The starting design is a nanobody that sits against a helical surface of its target, a chemoreceptor zinc-binding domain-containing protein from a Paracoccaceae bacterium. All structures and changes in binding described here are computed, and none has been measured in a laboratory.

Target sequence: MEQFDRQDLDVQIQQALGTHGALKHKLRDAVENGRLPRPAHAIATDCACKFGKWLHHLKSDQSVARSPHYRAVVNAHSGFHRAAGRVARLVEDGRPDRAAEMLNELGYRQASDVLMAEMQAWRRSI

Starting nanobody: QVQLVESGGGLVQAGGSLRLSCAASGSILSTNYVGWYRQAPGKQRELVAAISSTGITGYADSVKGRFTLSRDNAKNTVYLQMNSLKPEDTAVYYCNVGFGSDYWGQGTQVTVSS

Backbone model:
């Protein structure tokens, strides 16, 4: 059985907070430029990113997998990638003005804010 | 199989209040992100209020300060208290789990007359 160090959990979450901010910035730039750096489906896929793969790996540790904080972050991370993917799809479909509007709507903002808040709450519980 | 049942809609005058309820089988509402969406005729469905499994809430700017979302885990029910209602709040209101799952109920109609 794999044992996860509390310090390793904290470092991974801290890195994910930075990566989350960078992705938001890149998505905003793509909307402004009208061009995606990657296909919309890749942006929508949570299990393809480094943090998502790490979250999936943690499922093997029952003490972590049962944590309400872990579960909240898994759900929020998936929700954020779906929201980002919807914005990216609009850019891909030639509708960058609608994509810009979507970045300011509750659906995208809440997905982003919830993920950030849940990651920070998870860090505090460690 | 998940079923979401919205209730509490009706006809109300502007400035009035309604409380919507979202019920589901099992514990799905207490352990998930839950959103209230609305859809006016000819418009896309929009998220207006949401609550995370740990209680973090968010509201659309158009309803902030007027709508309050709460959860009763003992009853496995999520509520949307809607105050100071305006005609532009007229829509069918839906609850949904996750961040917009494919399973939608029939919704509950809210009609606000001037």
């Amino acid at each position: 059985m794999e044992q996860f160090d509390r310090q390793d959990l904290d470092v991974q979450i801290q890195q994910a907070l930075g990566t989350h901010g960078a992705l938001k910035h890149k998505l905003r730039d793509a909307v402004e430029n009208g061009r995606l750096p990657r296909p919309a489906h890749a942006i929508a896929t949570d299990c393809a990113c480094k943090f998502g793969k790490w979250l999936h790996h943690l499922k093997s540790d029952q003490s972590v997998a049962r944590s309400p904080h872990y579960r909240a972050v898994v759900n929020a991370h998936s929700g954020f990638h779906r929201a980002a993917g919807r914005v990216a799809r609009l850019v891909e479909d030639g509708r960058p003005d609608r994509a810009a509007e979507m970045l300011n709507e509750l659906g995208y903002r809440q997905a982003s804010d919830v993920l950030m808040a849940e990651m920070q709450a998870w860090r505090r519980s460690i | 199989q998940v079923q979401l049942v919205e209730s509490g809609g009706g006809l109300v005058q502007a400035g009035g209040s309604l409380r919507l309820s979202c019920a589901a089988s099992g514990s799905i509402l207490s352990t998930n992100y839950v959103g209230w969406y609305r859809q006016a005729p000819g418009k896309q469905r929009e998220l207006v209020a949401a609550i995370s499994s740990t209680g973090i809430t968010g509201y659309a700017d158009s309803v902030k300060g007027r709508f309050t979302l709460s959860r009763d885990n003992a009853k496995n029910t999520v509520y949307l208290q809607m105050n100071s209602l305006k005609p532009e709040d007229t829509a069918v209101y839906y609850c949904n789990v996750g961040f917009g799952s494919d399973y939608w109920g029939q919704g509950t109609q809210v009609t606000v007359s001037s």

Residues are numbered sequentially along each chain, not by an antibody scheme. All three binding loops take part. In CDR1, Tyr33 rests against the target's Gln110 and Val114. In CDR2, Ala50 meets target Gln110, Ser52 and Thr54 hydrogen-bond to target Glu118, and Ile56 lies over target Ala117 and Glu118. In CDR3, Phe99 covers the target's Asn75, Ala76, Gly79 and Ala111. From the framework, Leu47 and Ala60 touch target Leu106, while Asp61 forms a salt bridge with target Arg109, which also has the binder's like-charged Lys64 nearby.

Each step makes one change to the incumbent, the best design so far.

What does tyrosine in place of Gly58 do in the binder's CDR2?

Prediction: The change is harmful, and glycine stays. Gly58 only grazes the target's Leu106 and Gln110, whereas tyrosine lies against Gln110 and Val114. The CDR3 backbone also gains hydrogen bonds to target Arg82 and Arg86, and binder Lys64 is no longer near target Arg109. These look like gains, so the contacts do not explain the result.

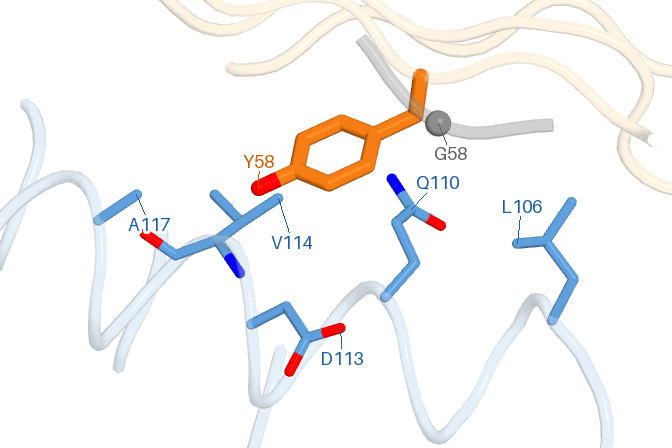
Tyrosine (orange) in place of the binder's Gly58 (gray), with target residues including Leu106, Gln110 and Val114 in blue. Only one of the repeated predictions is pictured each time, with dashes for its possible hydrogen bonds; the text counts only contacts that most of the models share.

How does leucine in place of Phe99 fare in CDR3?

Prediction: Leucine is harmful. It keeps contact with target Gly79 and Ala111, and its backbone bonds to target Arg86, but it no longer reaches Asn75 or Ala76. Elsewhere, binder Thr31 gains a backbone hydrogen bond to target Asn75, and binder Ile56 leaves target Ala117. A branched side chain may cover this patch less well than a flat ring.

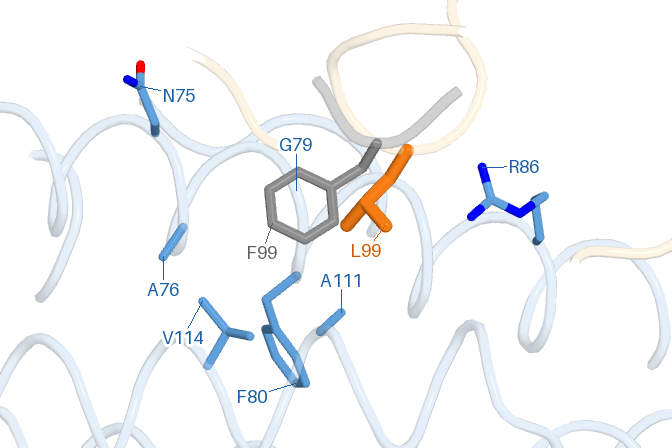
Leucine in place of Phe99, with the target's Asn75, Gly79, Arg86 and Ala111.

What about tyrosine in place of Ile56, in CDR2?

Prediction: This is expected to be harmful, so isoleucine remains. The side chain trades the target's Ala117 and Glu118 for Gln110, Asp113 and Val114, about a turn back along the helix. The bulky ring may fit there less comfortably than an aliphatic group.

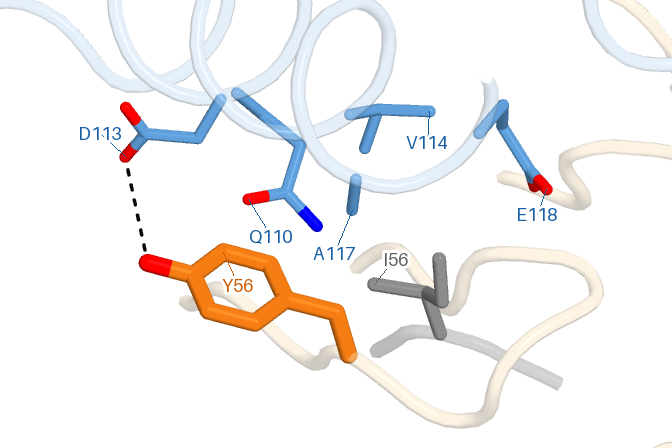
Tyrosine in place of Ile56, with target Gln110, Asp113, Val114, Ala117 and Glu118.

What happens with valine in place of the binder's Phe99?

Prediction: Valine is very harmful. Phenylalanine spans the target's Asn75, Ala76, Gly79 and Ala111, but with valine the nanobody cannot be placed reliably. A short, branched side chain plausibly falls short of this surface.

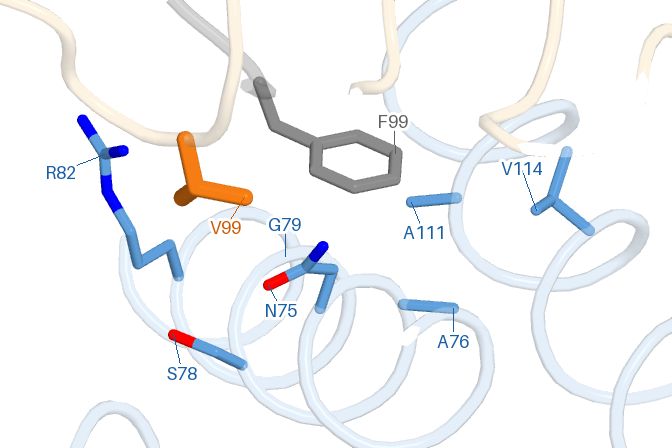
Valine in place of Phe99, laid onto the earlier design's pose, with target Asn75, Ala76, Gly79 and Ala111.

How does the binder respond to proline in place of Gly58?

Prediction: The change is severely harmful. Glycine's light touch on target Leu106 and Gln110 gives way to an uncertain binding arrangement. Proline restricts the backbone and removes its amide hydrogen, either of which could disturb CDR2.

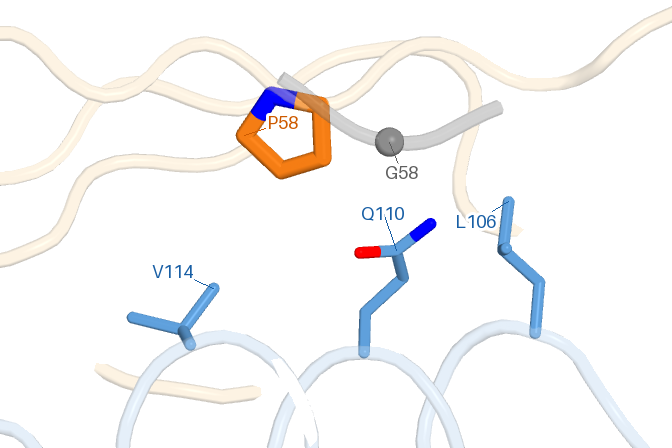
Proline in place of Gly58, with the target's Leu106, Gln110 and Val114.

What comes of alanine in place of Thr57, in CDR2?

Prediction: It is harmless but no advance, and the incumbent stands. Either residue only brushes target Gln110, to which binder Ala50 now makes a backbone hydrogen bond. The threonine side chain appears to contribute little to the interface.

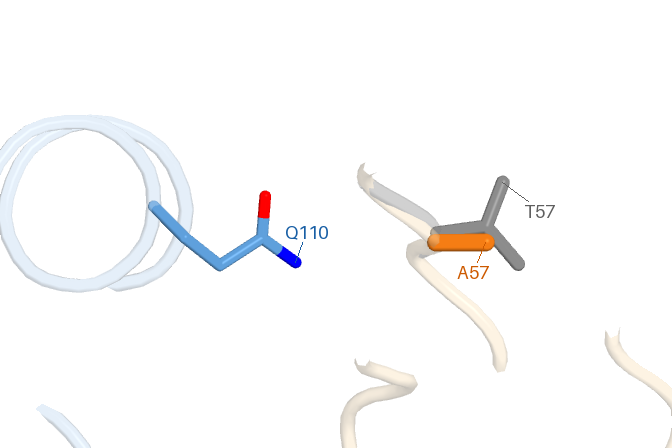
Alanine in place of Thr57, with the target's Gln110.

What is the effect of aspartate in place of the binder's Phe99?

Prediction: Aspartate is harmful. The ring over target Gly79 and Ala111 is gone, and no dependable pose emerges. A small charged group is costly to strip of water and probably ill suited to these nonpolar residues.

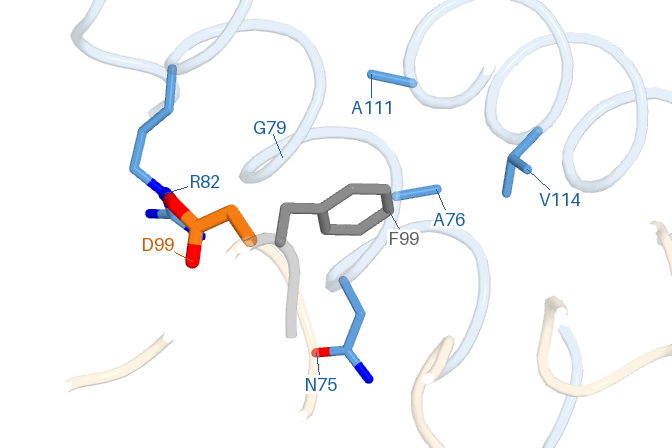
Aspartate in place of Phe99, with target Asn75, Gly79, Arg82 and Ala111.

How does asparagine in place of Gly58 play out in CDR2?

Prediction: It is strongly harmful. Where glycine sits lightly by target Leu106 and Gln110, asparagine leaves no trustworthy complex to inspect. Since tyrosine and proline also do worse, the position may need glycine's small size or backbone freedom.

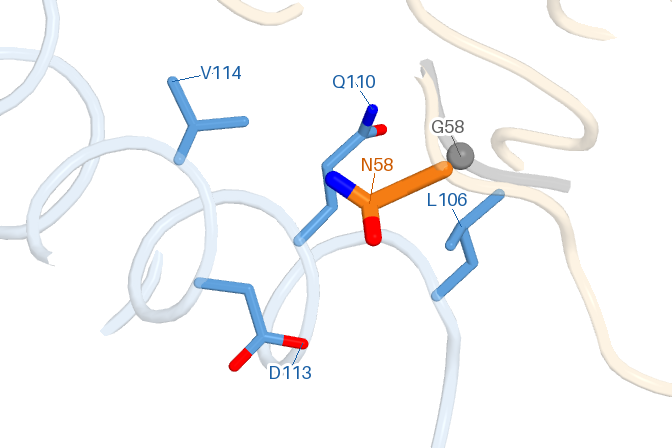
Asparagine in place of Gly58, with target Leu106, Gln110, Asp113 and Val114.

What does histidine in place of Phe99 do for the binder?

Prediction: Histidine is harmless, roughly matching the incumbent without replacing it. Of phenylalanine's target contacts, it retains only Gly79. That it holds up where leucine, valine and aspartate do not suggests that a flat ring matters. Glycine has no side chain, so it leaves an open spot on a helix where a ring can lie.

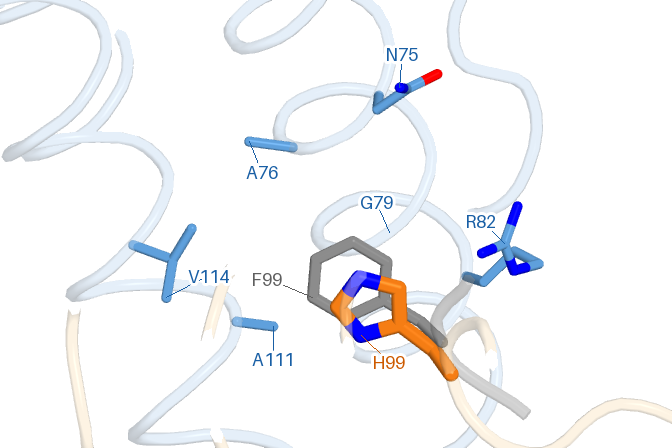
Histidine in place of Phe99, with target Asn75, Ala76, Gly79 and Ala111.

What follows from arginine in place of Ser52, in CDR2?

Prediction: The change is very harmful. Serine hydrogen-bonds to target Glu118, and although arginine could in principle pair with that acid, the variant has no reliable position on the target. The long side chain may simply lack room.

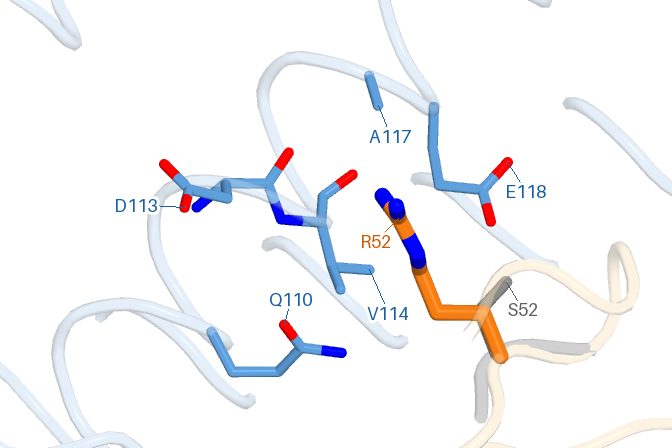
Arginine in place of Ser52, laid onto the earlier design's pose, with target Val114, Ala117 and Glu118.

How does tyrosine in place of Gly100 affect CDR3?

Prediction: It is harmless, with no real gain, and is not kept. Glycine just skims target Arg82, while tyrosine hydrogen-bonds to target Arg86 and rests on it and on Gly107. Binder Phe99 meanwhile loses target Ala76. There seems to be room for a ring here, but little reward.

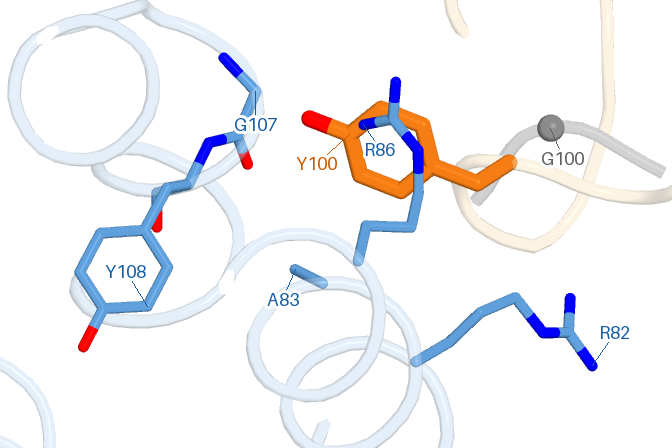
Tyrosine in place of Gly100, with the target's Arg82, Arg86 and Gly107.

What happens with alanine in place of Tyr33, in CDR1?

Prediction: Alanine is helpful, and this design becomes the incumbent. Tyrosine lies against target Gln110 and Val114, whereas alanine makes no lasting contact. The gains come elsewhere: binder Thr31 forms a backbone hydrogen bond to target Asn75, binder Asn32 settles against the same residue, and the backbone of binder Gly98 bonds to target Arg82.

The binder's Ile56 and Phe99 lose target Ala117 and Ala76 respectively, and its Lys64 is no longer close to target Arg109. Removing the large ring may let CDR1 and CDR3 seat more closely.

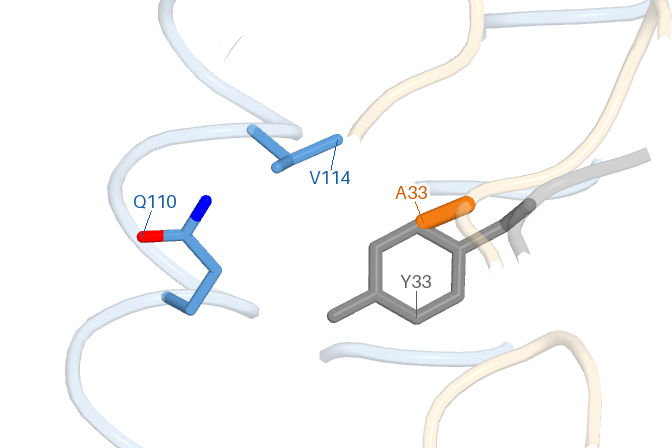
Alanine in place of Tyr33, with the target's Gln110 and Val114.

With Ala33 carried forward, what does isoleucine in place of the binder's Asn32 do?

Prediction: Isoleucine is highly harmful. Both side chains touch target Asn75, and the variant even adds contacts: binder Thr31 meets target Pro68, and the backbones of binder Ser53 and Gly100 bond to target Glu118 and Arg82 respectively. These do not account for the drop, though a polar amide may be a better neighbour for Asn75.

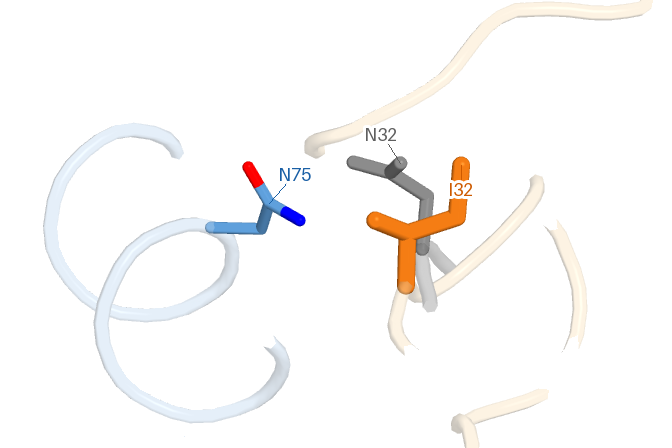
Isoleucine in place of Asn32, with the target's Asn75.

How does asparagine in place of Gly98 fare in CDR3?

Prediction: The change is helpful and joins Ala33 in the incumbent. The backbone hydrogen bond to target Arg82 survives, and the new side chain leans on target Asn75. Binder Asn32 now hydrogen-bonds to Asn75, while binder Thr31 reaches the target's Pro68 and Arg71. Asparagine seems to help both loops gather around one polar target residue.

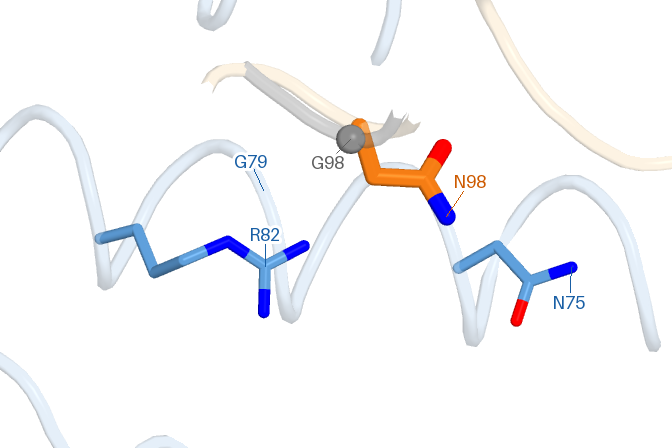
Asparagine in place of Gly98, with the target's Asn75, Gly79 and Arg82.

What about leucine in place of Ile56, in CDR2?

Prediction: Leucine is helpful and is carried forward with Ala33 and Asn98. By this stage isoleucine makes only glancing contact with target Gln110 and Ala117. Leucine sits against target Asp113 and Val114, and its backbone hydrogen-bonds to Gln110. Moving the branch point away from the backbone may allow a closer fit. Tyrosine reaches the same residues yet does harm, which hints that shape matters, although that step uses an earlier incumbent.

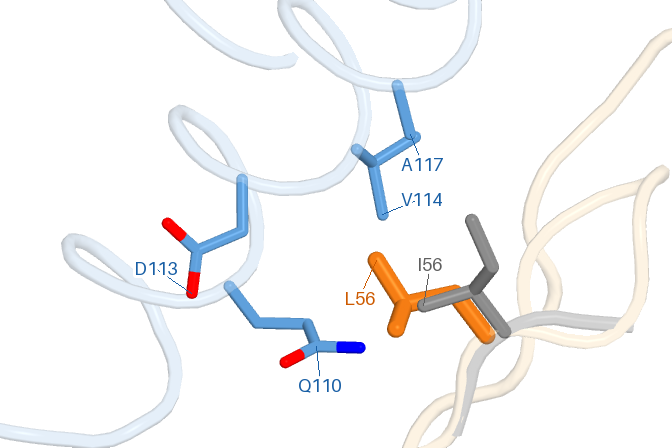
Leucine in place of Ile56, with target Gln110, Asp113, Val114 and Ala117.

What comes of glycine in place of Ser101, in CDR3?

Prediction: This is harmless and leaves the incumbent as it is. Both residues hardly reach target Arg82, so the serine hydroxyl probably does little at the interface.

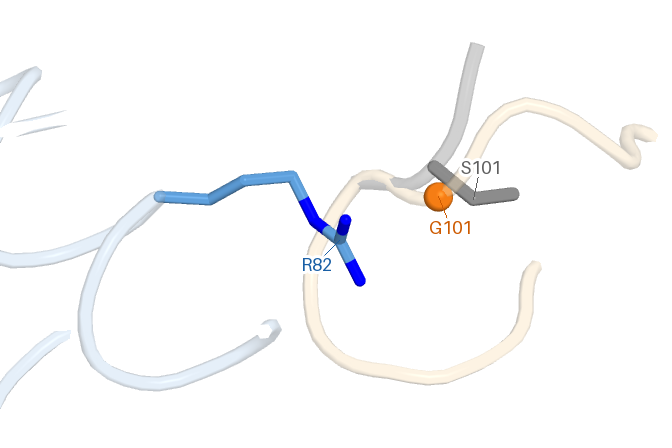
Glycine in place of Ser101, with the target's Arg82.

What is the effect of arginine in place of Tyr59, in CDR2?

Prediction: Arginine is harmless but brings no benefit, so tyrosine stays. Each makes only faint contact with target Leu106. A position on the rim can apparently accept quite different chemistry.

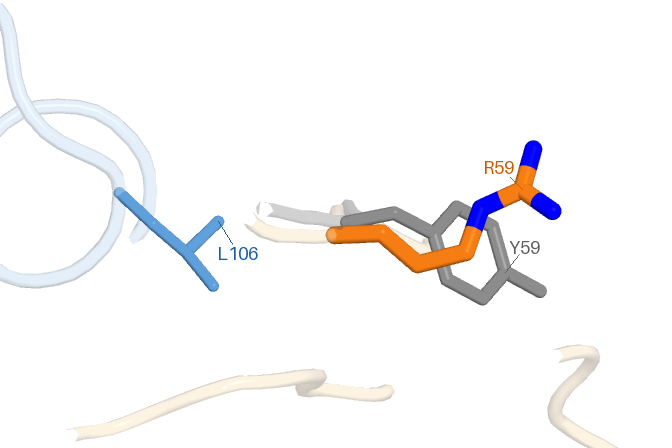
Arginine in place of Tyr59, with the target's Leu106.

How does the binder respond to methionine in place of Phe99?

Prediction: Methionine is very harmful. In the incumbent, phenylalanine covers target Gly79, Gln110, Ala111 and Val114, with a backbone hydrogen bond to Arg86. Methionine keeps that bond along with Gln110 and Ala111, and adds target Gly107, but gives up Gly79 and Val114. Binder Ala50 also gains contact with target Gln110. A flexible chain seems a poor substitute for a ring, in keeping with the other changes at this position.

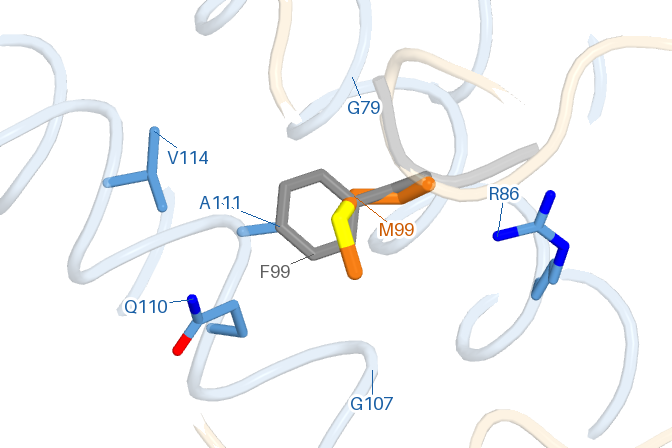
Methionine in place of Phe99, with target Gly79, Arg86, Gly107, Gln110, Ala111 and Val114.

The best design overall has alanine in place of Tyr33, leucine in place of Ile56 and asparagine in place of Gly98. It is predicted to be far better than the start, with a confidently modelled interface.

Final nanobody: QVQLVESGGGLVQAGGSLRLSCAASGSILSTNAVGWYRQAPGKQRELVAAISSTGLTGYADSVKGRFTLSRDNAKNTVYLQMNSLKPEDTAVYYCNVNFGSDYWGQGTQVTVSS

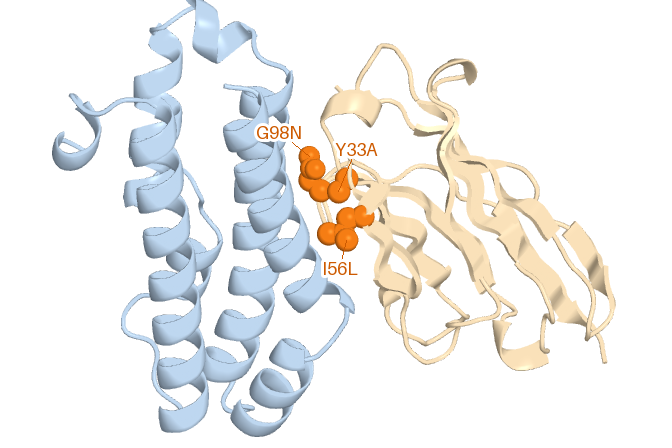
The whole final complex, with the target pale blue, the binder pale orange and the changed side chains of Ala33, Leu56 and Asn98 as orange spheres.

Against this target, the predictions favor a flat ring at binder position 99, where phenylalanine covers target Gly79, Gln110, Ala111 and Val114. They favor small polar residues around target Asn75, supplied by the binder's Thr31, Asn32 and Asn98, while the CDR3 backbone bonds to target Arg82 and Arg86. Binder position 33 does better with alanine than with tyrosine, apparently because its neighbours can then engage.

In CDR2, they favor leucine at position 56, against target Asp113 and Val114, and keeping the small Ser52 and Gly58. In the final model, binder Ser52 touches target Val114, binder Ser53 supplies the hydrogen bond to target Glu118, and framework Leu47 rests on target Leu106. Binder positions 57, 59, 100 and 101 tolerate the changes tried without gaining from them.

The predictions argue against leucine, valine, methionine or aspartate at binder position 99, tyrosine, proline or asparagine at 58, arginine at 52, tyrosine at 56 and isoleucine at 32. Added contacts alone are a poor guide, and what appears to be favored is a close fit of all three loops together.